User: The target is a peptidase from Actinomycetes, possibly one domain of the full protein, and the binder is a nanobody. Residues are numbered sequentially along each chain.
Target sequence: MIDSRQRLFLGSAGLGALPGWMSALPDVPRRAVLVPTAANPLADAPFVLRAVEVLESAGSRVGVLDLECARATQVERALREAELVFVTGGYAMFLLEHVRRTGFDQIVSDAVRGGSLSYAGISAGAALAGPDLEHLRDADDPGTVASSRGLGLVPFVVLAHRDRGRAARHDRLAAEHGDPSRFVSLSDDQAVAVTGTAWELLSSP
Starting nanobody: QVQLQESGGGLVQAGGSLRLSCAASGSLSGPYYLTWYRQAPGKQREWVATMLTPRRTLYASSVEGRFTLSRDNAKNTVYLQMNSLKPEDTAVYYCNLNPDFEQYWGQGTQVTVSS

Computed backbone of the complex, before any changes:
């Protein structure tokens, strides 16, 4: 099915293209929910505050929704009231555990497909929008999941941080899968803007 | 509506300590994050510290290791413990509270560090 109403920004690290993408949305977001949950196990995560700052400078009021601590009703209310959800990077399985536990996955998928909510994700948050996160499982990831299935909003998995020594691994995954379009490998200054089923590569330093 | 009141400022000698409080009046439901800023005369407002979630606090490099955020949810109050104060820390300190897509500012509390 064609999801012509959905809008996604899926990046590796840099947020340079995010404000421009936000300003080009049909309705410029006034309220954004930031989900920092993937970063919680990291001792140092300055990119979380940086994301808040970028969203605010682009004109959004930011609500912080930490899925590790949230109840399902809080998730429903926050996501109903927002026009944009931003999911940070960090540990993919830890993120997915709380995405499932809180019902975030169902609410976001329905709202994004329906066009009432736009999605932005970086690294693990970008990969979450795809079909499956198994290739993002790190040995030190504290998350516990029965399934590594993602939100399924796009048919590809973003593989972040290509320019951090991961290019060979990313190319091998694509070759072994048999469909090279299954993975989108991004360097840190790159992002993908998705409109419905179409997407384009952006420079996002 | 929520109103914020900073307190705990004052005059202290270099090397001393102060604890600032930012107390919210009114009902706060749900999660919120709080930022401390400071502004010296003739200078731009400077970010000091943010408590994004109970598990994620961040500090400007100029204060890291000397300042500590904490909160008391029963009192709807966030504290900024300031140790090893320097004359460069002299400023009006403001708290900024961001619950549920809203933003509230306190009126500020003066901190003066004498050499």
Nothing here has been tested in the laboratory: the structures and the effects on binding are all computed predictions. Round one is T53K, in CDR2. What does T53 do before the change, and what happens after it?

Reply: T53 makes only slight contact with the target's P36, V64 and D66. With K53, the nanobody is predicted to bind much more weakly, so the starting design remains the template. The model does not place K53 reliably against the target. A positive charge near D66 looks reasonable on paper, so the contacts don't explain the size of the loss.

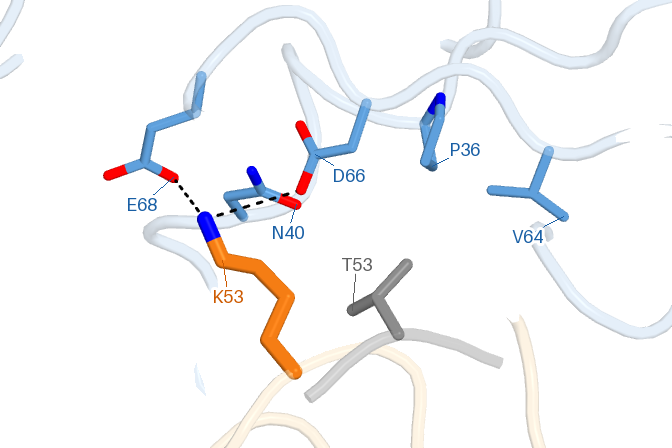
Close-up of T53K, with the old side chain in gray, the new one in orange and the target's P36, N40, V64, D66 and E68 in blue. In every panel, a dashed line is a polar contact in that particular model; the text goes by what most predictions agree on, which may be fewer bonds.

User: Next is L52V, also in CDR2. What is L52 touching?

Reply: It packs against two valines of the target, V48 on a helix and V64 on a strand. The mutation is expected to hurt binding, and the template is unchanged. V52 has no dependable placement in the model. Valine is just as greasy as leucine but smaller, so it may fill the space between those two valines less well.

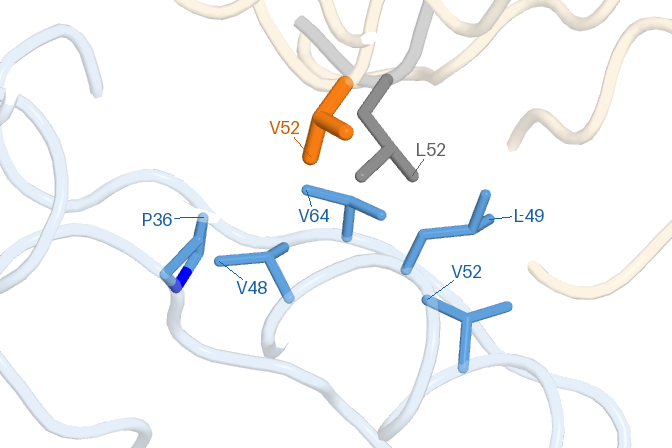
Close-up of L52V beside the target's P36, V48, L49, V52 and V64.

User: The third round is R56I, further along CDR2. R56 is charged, so what does it hold on to?

Reply: Its side chain hydrogen-bonds to the target's backbone at A39, L42 and A43. Predicted binding is stronger with isoleucine, and R56I becomes part of the template. I56 gives up those hydrogen bonds and packs on A39 instead. Nearby, the binder's R55 now packs on the target's N40 and hydrogen-bonds to its backbone. A likely reason is that a greasy side chain suits the alanine surface better than a charged one does.

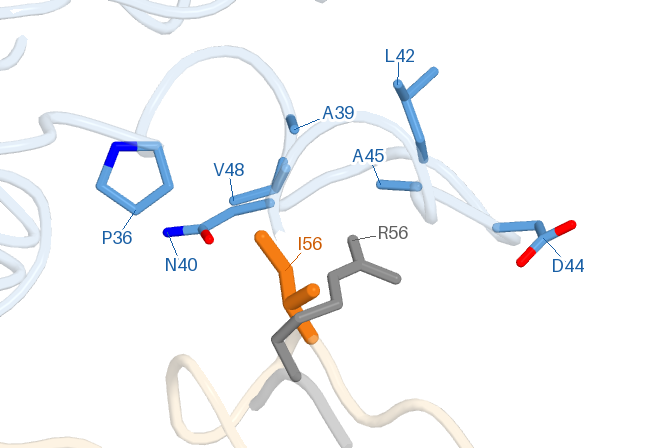
Close-up of R56I with the target's P36, A39, N40, L42, D44, A45 and V48.

User: On that template, round four tries Q103E in CDR3. Does Q103 have much of a role?

Reply: A small one: it only grazes the target's E56. Changing it to glutamate is predicted to leave binding about the same, so Q103 stays in the template. E103 does form a salt bridge with the target's R61. It also puts a negative charge in the neighborhood of E56, and that repulsion may cancel what the new bridge brings.

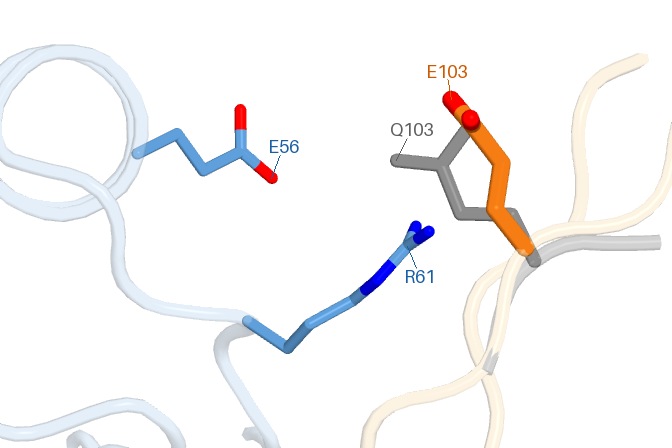
Close-up of Q103E near the target's E56 and R61.

User: Round five is Y33F, in CDR1. It removes only the hydroxyl group. What was that group doing?

Reply: Y33 hydrogen-bonds to the target's E56, while the residue also packs on V64. Without the hydroxyl, the nanobody is predicted to bind about as tightly as before, and the template keeps Y33. F33 packs on the target's V52 and V64. This suggests that the aromatic ring matters more here than the hydrogen bond.

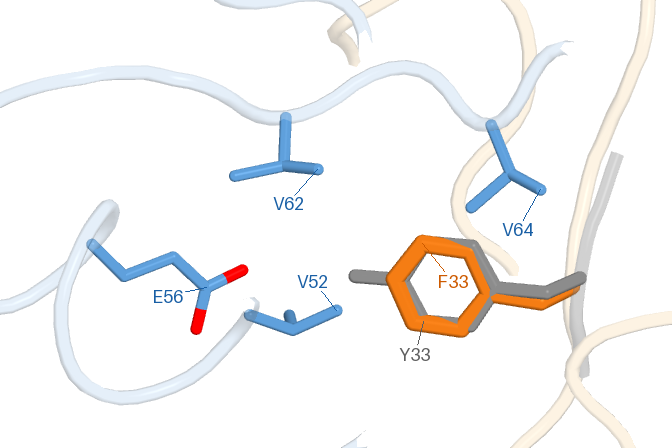
Close-up of Y33F with the target's V52, E56, V62 and V64.

User: Round six stays in CDR1 with G30Y. Glycine has no side chain, so is there any contact to lose?

Reply: Very little, since G30 just brushes the target's Q74, on a helix. The mutation is predicted to strengthen binding, and Y30 enters the template. The new side chain packs on Q74. The simplest explanation is size: a large aromatic ring covers target surface that glycine cannot reach.

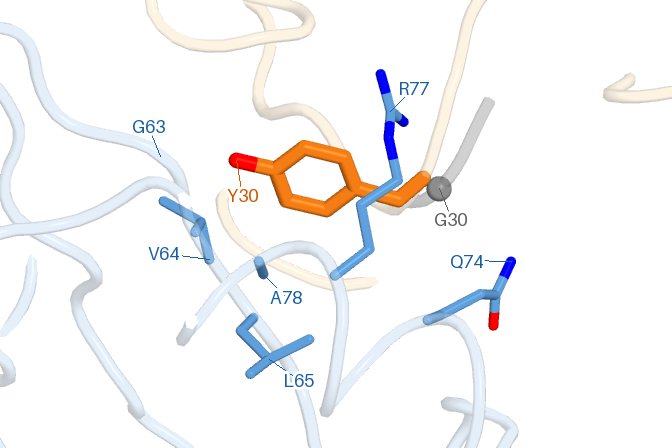
Close-up of G30Y with the target's G63, V64, L65, Q74, R77 and A78.

User: Round seven returns to position 33, this time with Y33D. What is at stake there?

Reply: In the current template, Y33 packs on the target's V52 and V64 and hydrogen-bonds to E56. Aspartate is predicted to weaken binding severely, so Y33 is retained. D33 has no trustworthy position in the model. It is small and negatively charged, so it would offer the two valines little to pack against and would probably be repelled by E56.

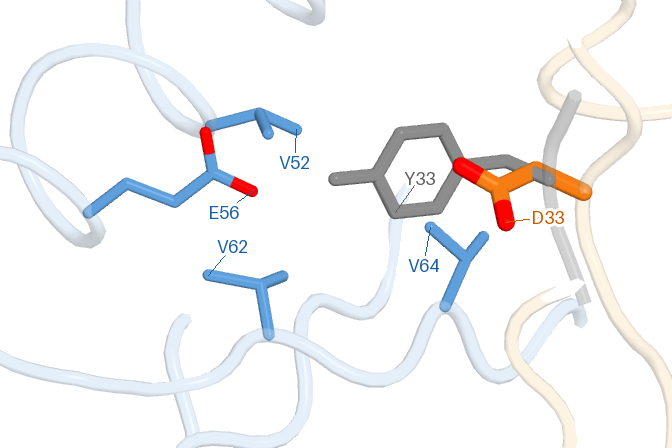
Close-up of Y33D with the target's V52, E56, V62 and V64.

User: Round eight makes two mutations together: Y32N in CDR1 and F101W in CDR3. What do the old residues contribute?

Reply: Y32 barely meets the target's V64. F101 does far more, packing on R31, A32, V33, R61, V62 and G63. The pair is predicted to boost binding, and both mutations join the template. N32 now shares a backbone-to-backbone hydrogen bond with V64. W101 keeps most of the old surface, loses G63 and reaches E81 and A82. Tryptophan's larger ring system probably accounts for that longer reach, but the two were not tried separately, so neither can be given the credit.

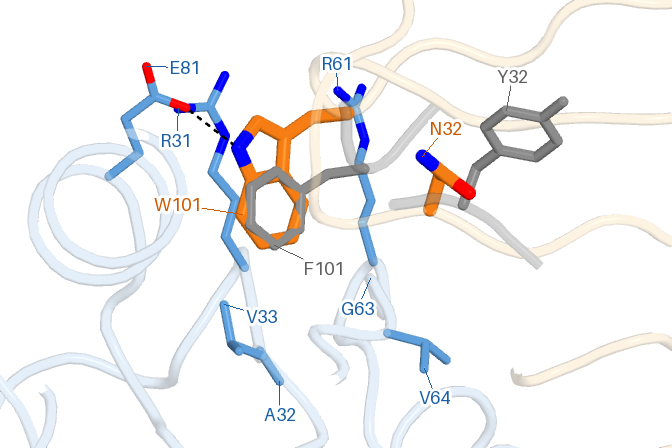
Close-up of Y32N and F101W with the target's R31, A32, V33, R61, G63, V64 and E81.

User: Round nine is another pair, Y30F and N32L, both in CDR1. What do Y30 and N32 touch in the new template?

Reply: Y30 packs on the target's L65, A70 and Q74, and N32 has its backbone hydrogen bond with V64. With both changed, predicted binding is weaker, and the template stays as it was. F30 packs only on Q74, and L32 has little more than a passing contact with V64. The loss of packing and of the backbone bond fits the result, though the pair cannot show which mutation matters more.

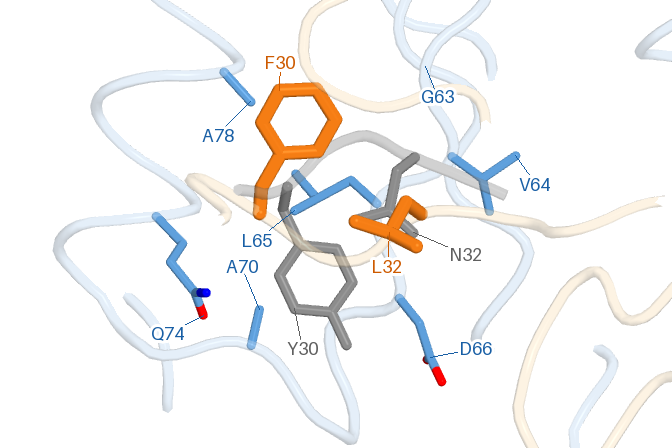
Close-up of Y30F and N32L with the target's G63, V64, L65, D66, A70, Q74 and A78.

User: Round ten is L58H, at the far end of CDR2. What does L58 pack on?

Reply: It packs on the target's P46 and L49. Histidine is expected to help, and H58 is carried forward in the template. It packs on the same two residues, so its own contacts don't explain the gain. The one other change is that the binder's P31, in CDR1, now packs on the target's V33, and whether that matters is unclear.

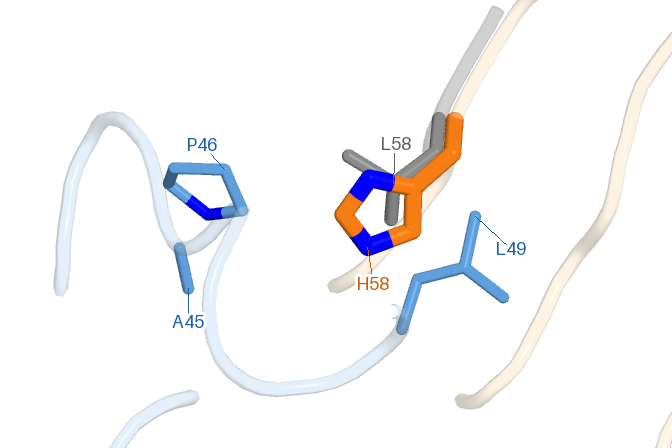
Close-up of L58H with the target's A45, P46 and L49.

User: Round eleven changes that proline, P31L. What does P31 do in the template?

Reply: It packs on three strand residues of the target: V33, G63 and V64. The mutation is predicted to diminish binding drastically, and P31 remains. L31 has no stable contact with the target. Its neighbors suffer too: Y30 loses its packing on L65 and its backbone hydrogen bond to R77, and N32 loses its backbone bond with V64. Leucine is also greasy, so the difference may lie in proline's rigidity, which could help hold this loop in shape.

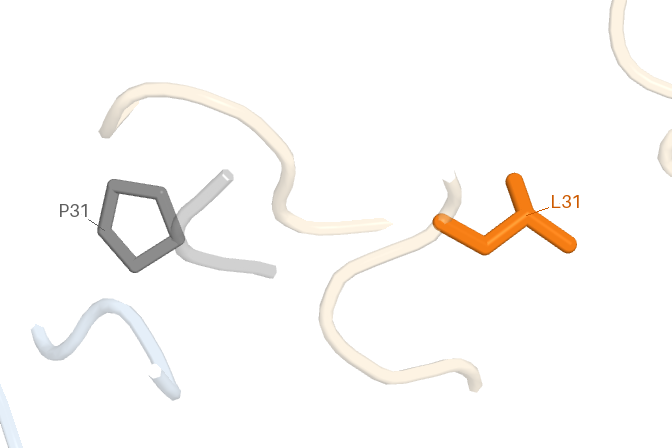
Close-up of P31L, with the old binder laid onto the new pose and no target residue close enough to be drawn.

User: Round twelve combines Y30H in CDR1 with T53N in CDR2. What are those two residues doing beforehand?

Reply: Y30 packs on the target's L65, A70 and Q74, and its backbone hydrogen-bonds to R77. T53 packs on P36 and D66 and hydrogen-bonds to N40. The double mutant is predicted to bind far more weakly, so neither mutation is kept. There are new polar contacts: H30 hydrogen-bonds to E81, and N53 to N40 and D66. But H30 no longer packs as Y30 did, P31 shifts from V33 to L65 and A78, P54 loses C69, and I56 loses N40. The added hydrogen bonds apparently don't repay the lost packing, and the two mutations' shares can't be separated.

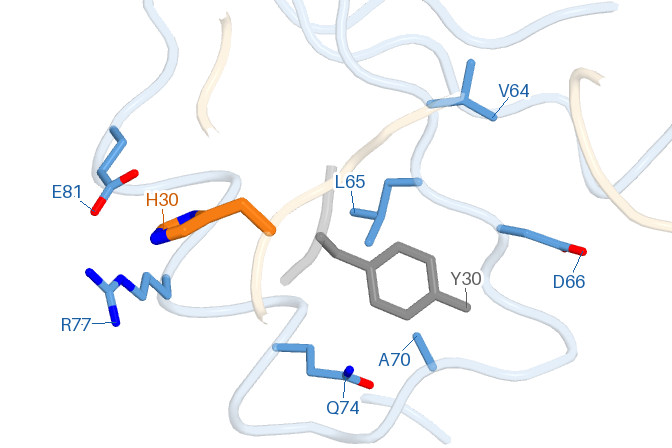
Close-up of Y30H, made together with T53N, with the target's V64, L65, D66, A70, Q74, R77 and E81.

User: Round thirteen goes back to position 52 with L52I. What does L52 touch by now?

Reply: It packs on the target's V48, L49 and V64. Isoleucine makes almost no difference to predicted binding, and L52 stays in the template. I52 keeps V48 and V64 and swaps L49 for P36, while the binder's P54 loses its contact with C69. Leucine and isoleucine are equally large and similarly greasy, which probably explains why one can stand in for the other.

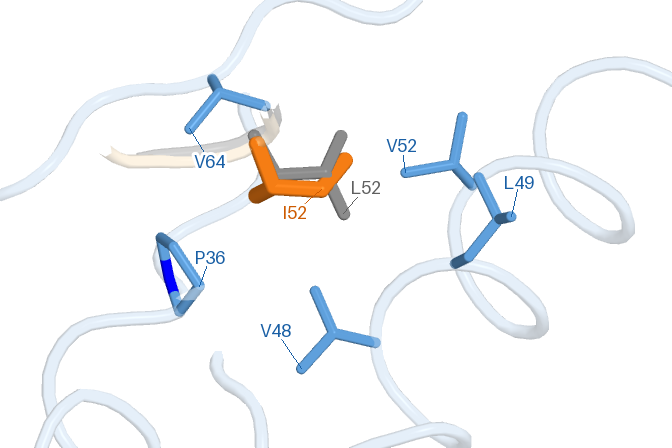
Close-up of L52I with the target's P36, V48, L49, V52 and V64.

User: Round fourteen pairs Y30L with Y33W, both in CDR1. What would each replace?

Reply: Y30 has its packing on L65, A70 and Q74 and its backbone bond to R77. Y33 packs on V52 and V64 and hydrogen-bonds to E56. Together the mutations are predicted to weaken binding greatly, and the template is unchanged. L30 hardly meets Q74 and R77. W33 still packs on both valines, and its side chain hydrogen-bonds to the backbone of V62. The binder's N98 loses its own bond to that backbone, and P31 loses V33, although Q103 gains packing on R61. Leucine lacks tyrosine's broad ring, which may explain the poor contact at position 30, but the pair leaves open how much each mutation costs.

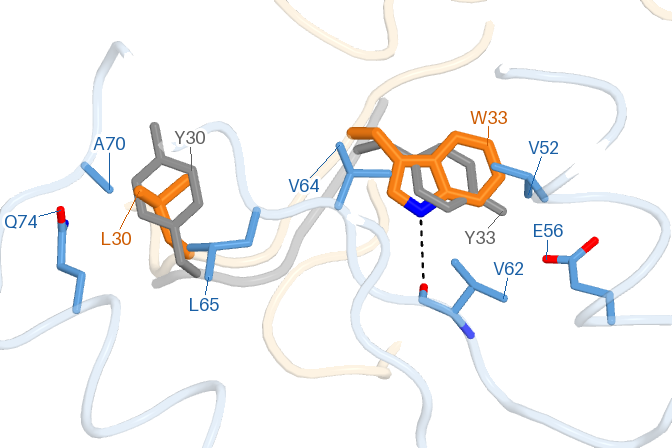
Close-up of Y30L and Y33W with the target's V52, E56, V62, V64, L65, A70 and Q74.

User: Round fifteen repeats Y33F, now on a template that has changed since round five. Does Y33 still make the same contacts?

Reply: Yes, it packs on the target's V52 and V64 and hydrogen-bonds to E56. Once more, phenylalanine is predicted to bind about equally well, and Y33 stays. F33 packs on the same two valines without the bond to E56. As before, the ring appears to do most of the work.

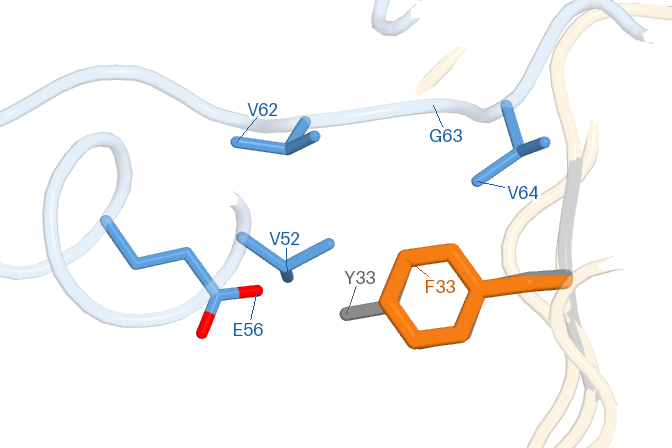
Close-up of Y33F in the later template, with the target's V52, E56, V62, G63 and V64.

User: Which design is the best overall, and how does it compare with the start?

Reply: It is the template as it stood after round ten, carrying G30Y, Y32N, R56I, L58H and F101W. It is predicted to bind far more tightly than the starting nanobody.
Final nanobody: QVQLQESGGGLVQAGGSLRLSCAASGSLSYPNYLTWYRQAPGKQREWVATMLTPRITHYASSVEGRFTLSRDNAKNTVYLQMNSLKPEDTAVYYCNLNPDWEQYWGQGTQVTVSS

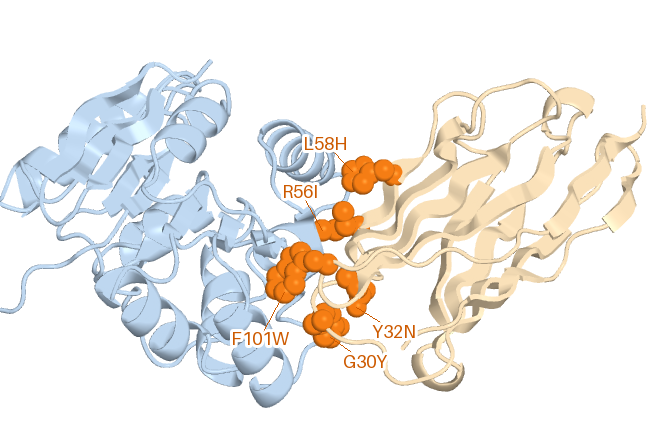
The whole final complex, with the target in pale blue, the binder in pale orange and the side chains that differ from the start shown as orange spheres.

User: So what does this target want from a binder?

Reply: The predictions favor a mostly greasy, well-filled contact with a few polar anchors around it. In CDR1, position 33 needs an aromatic ring against V52 and V64. Tyrosine and phenylalanine serve equally well, while a negative charge near E56 is to be avoided. Tyrosine is the best choice seen at position 30, where it packs on L65, A70 and Q74. Phenylalanine, histidine and leucine all came with weaker predicted binding there, though always alongside a second mutation. P31 is best left alone.

In CDR2, position 52 wants a side chain the size of leucine or isoleucine, since valine seems too small. Isoleucine is favored over arginine at position 56, beside A39. Histidine is favored over leucine at 58, for reasons the contacts don't reveal. Threonine should stay at 53: lysine is predicted to be very costly, and asparagine was tried only in a losing pair.

In CDR3, a large aromatic residue at 101 covers the strand residues around R31 to V33 and R61 to V62. Tryptophan looks promising, but it arrived together with N32, so its own share is unknown. The charges also match up in the final model: the binder's D100 pairs with R77, E102 with R61, and R55 with E68. None of those three was mutated, so their importance is an inference. An extra acid at 103 brings no predicted gain, even with a salt bridge to R61. The broader caution is that a new hydrogen bond or salt bridge is not expected to help if it costs packing or brings like charges together.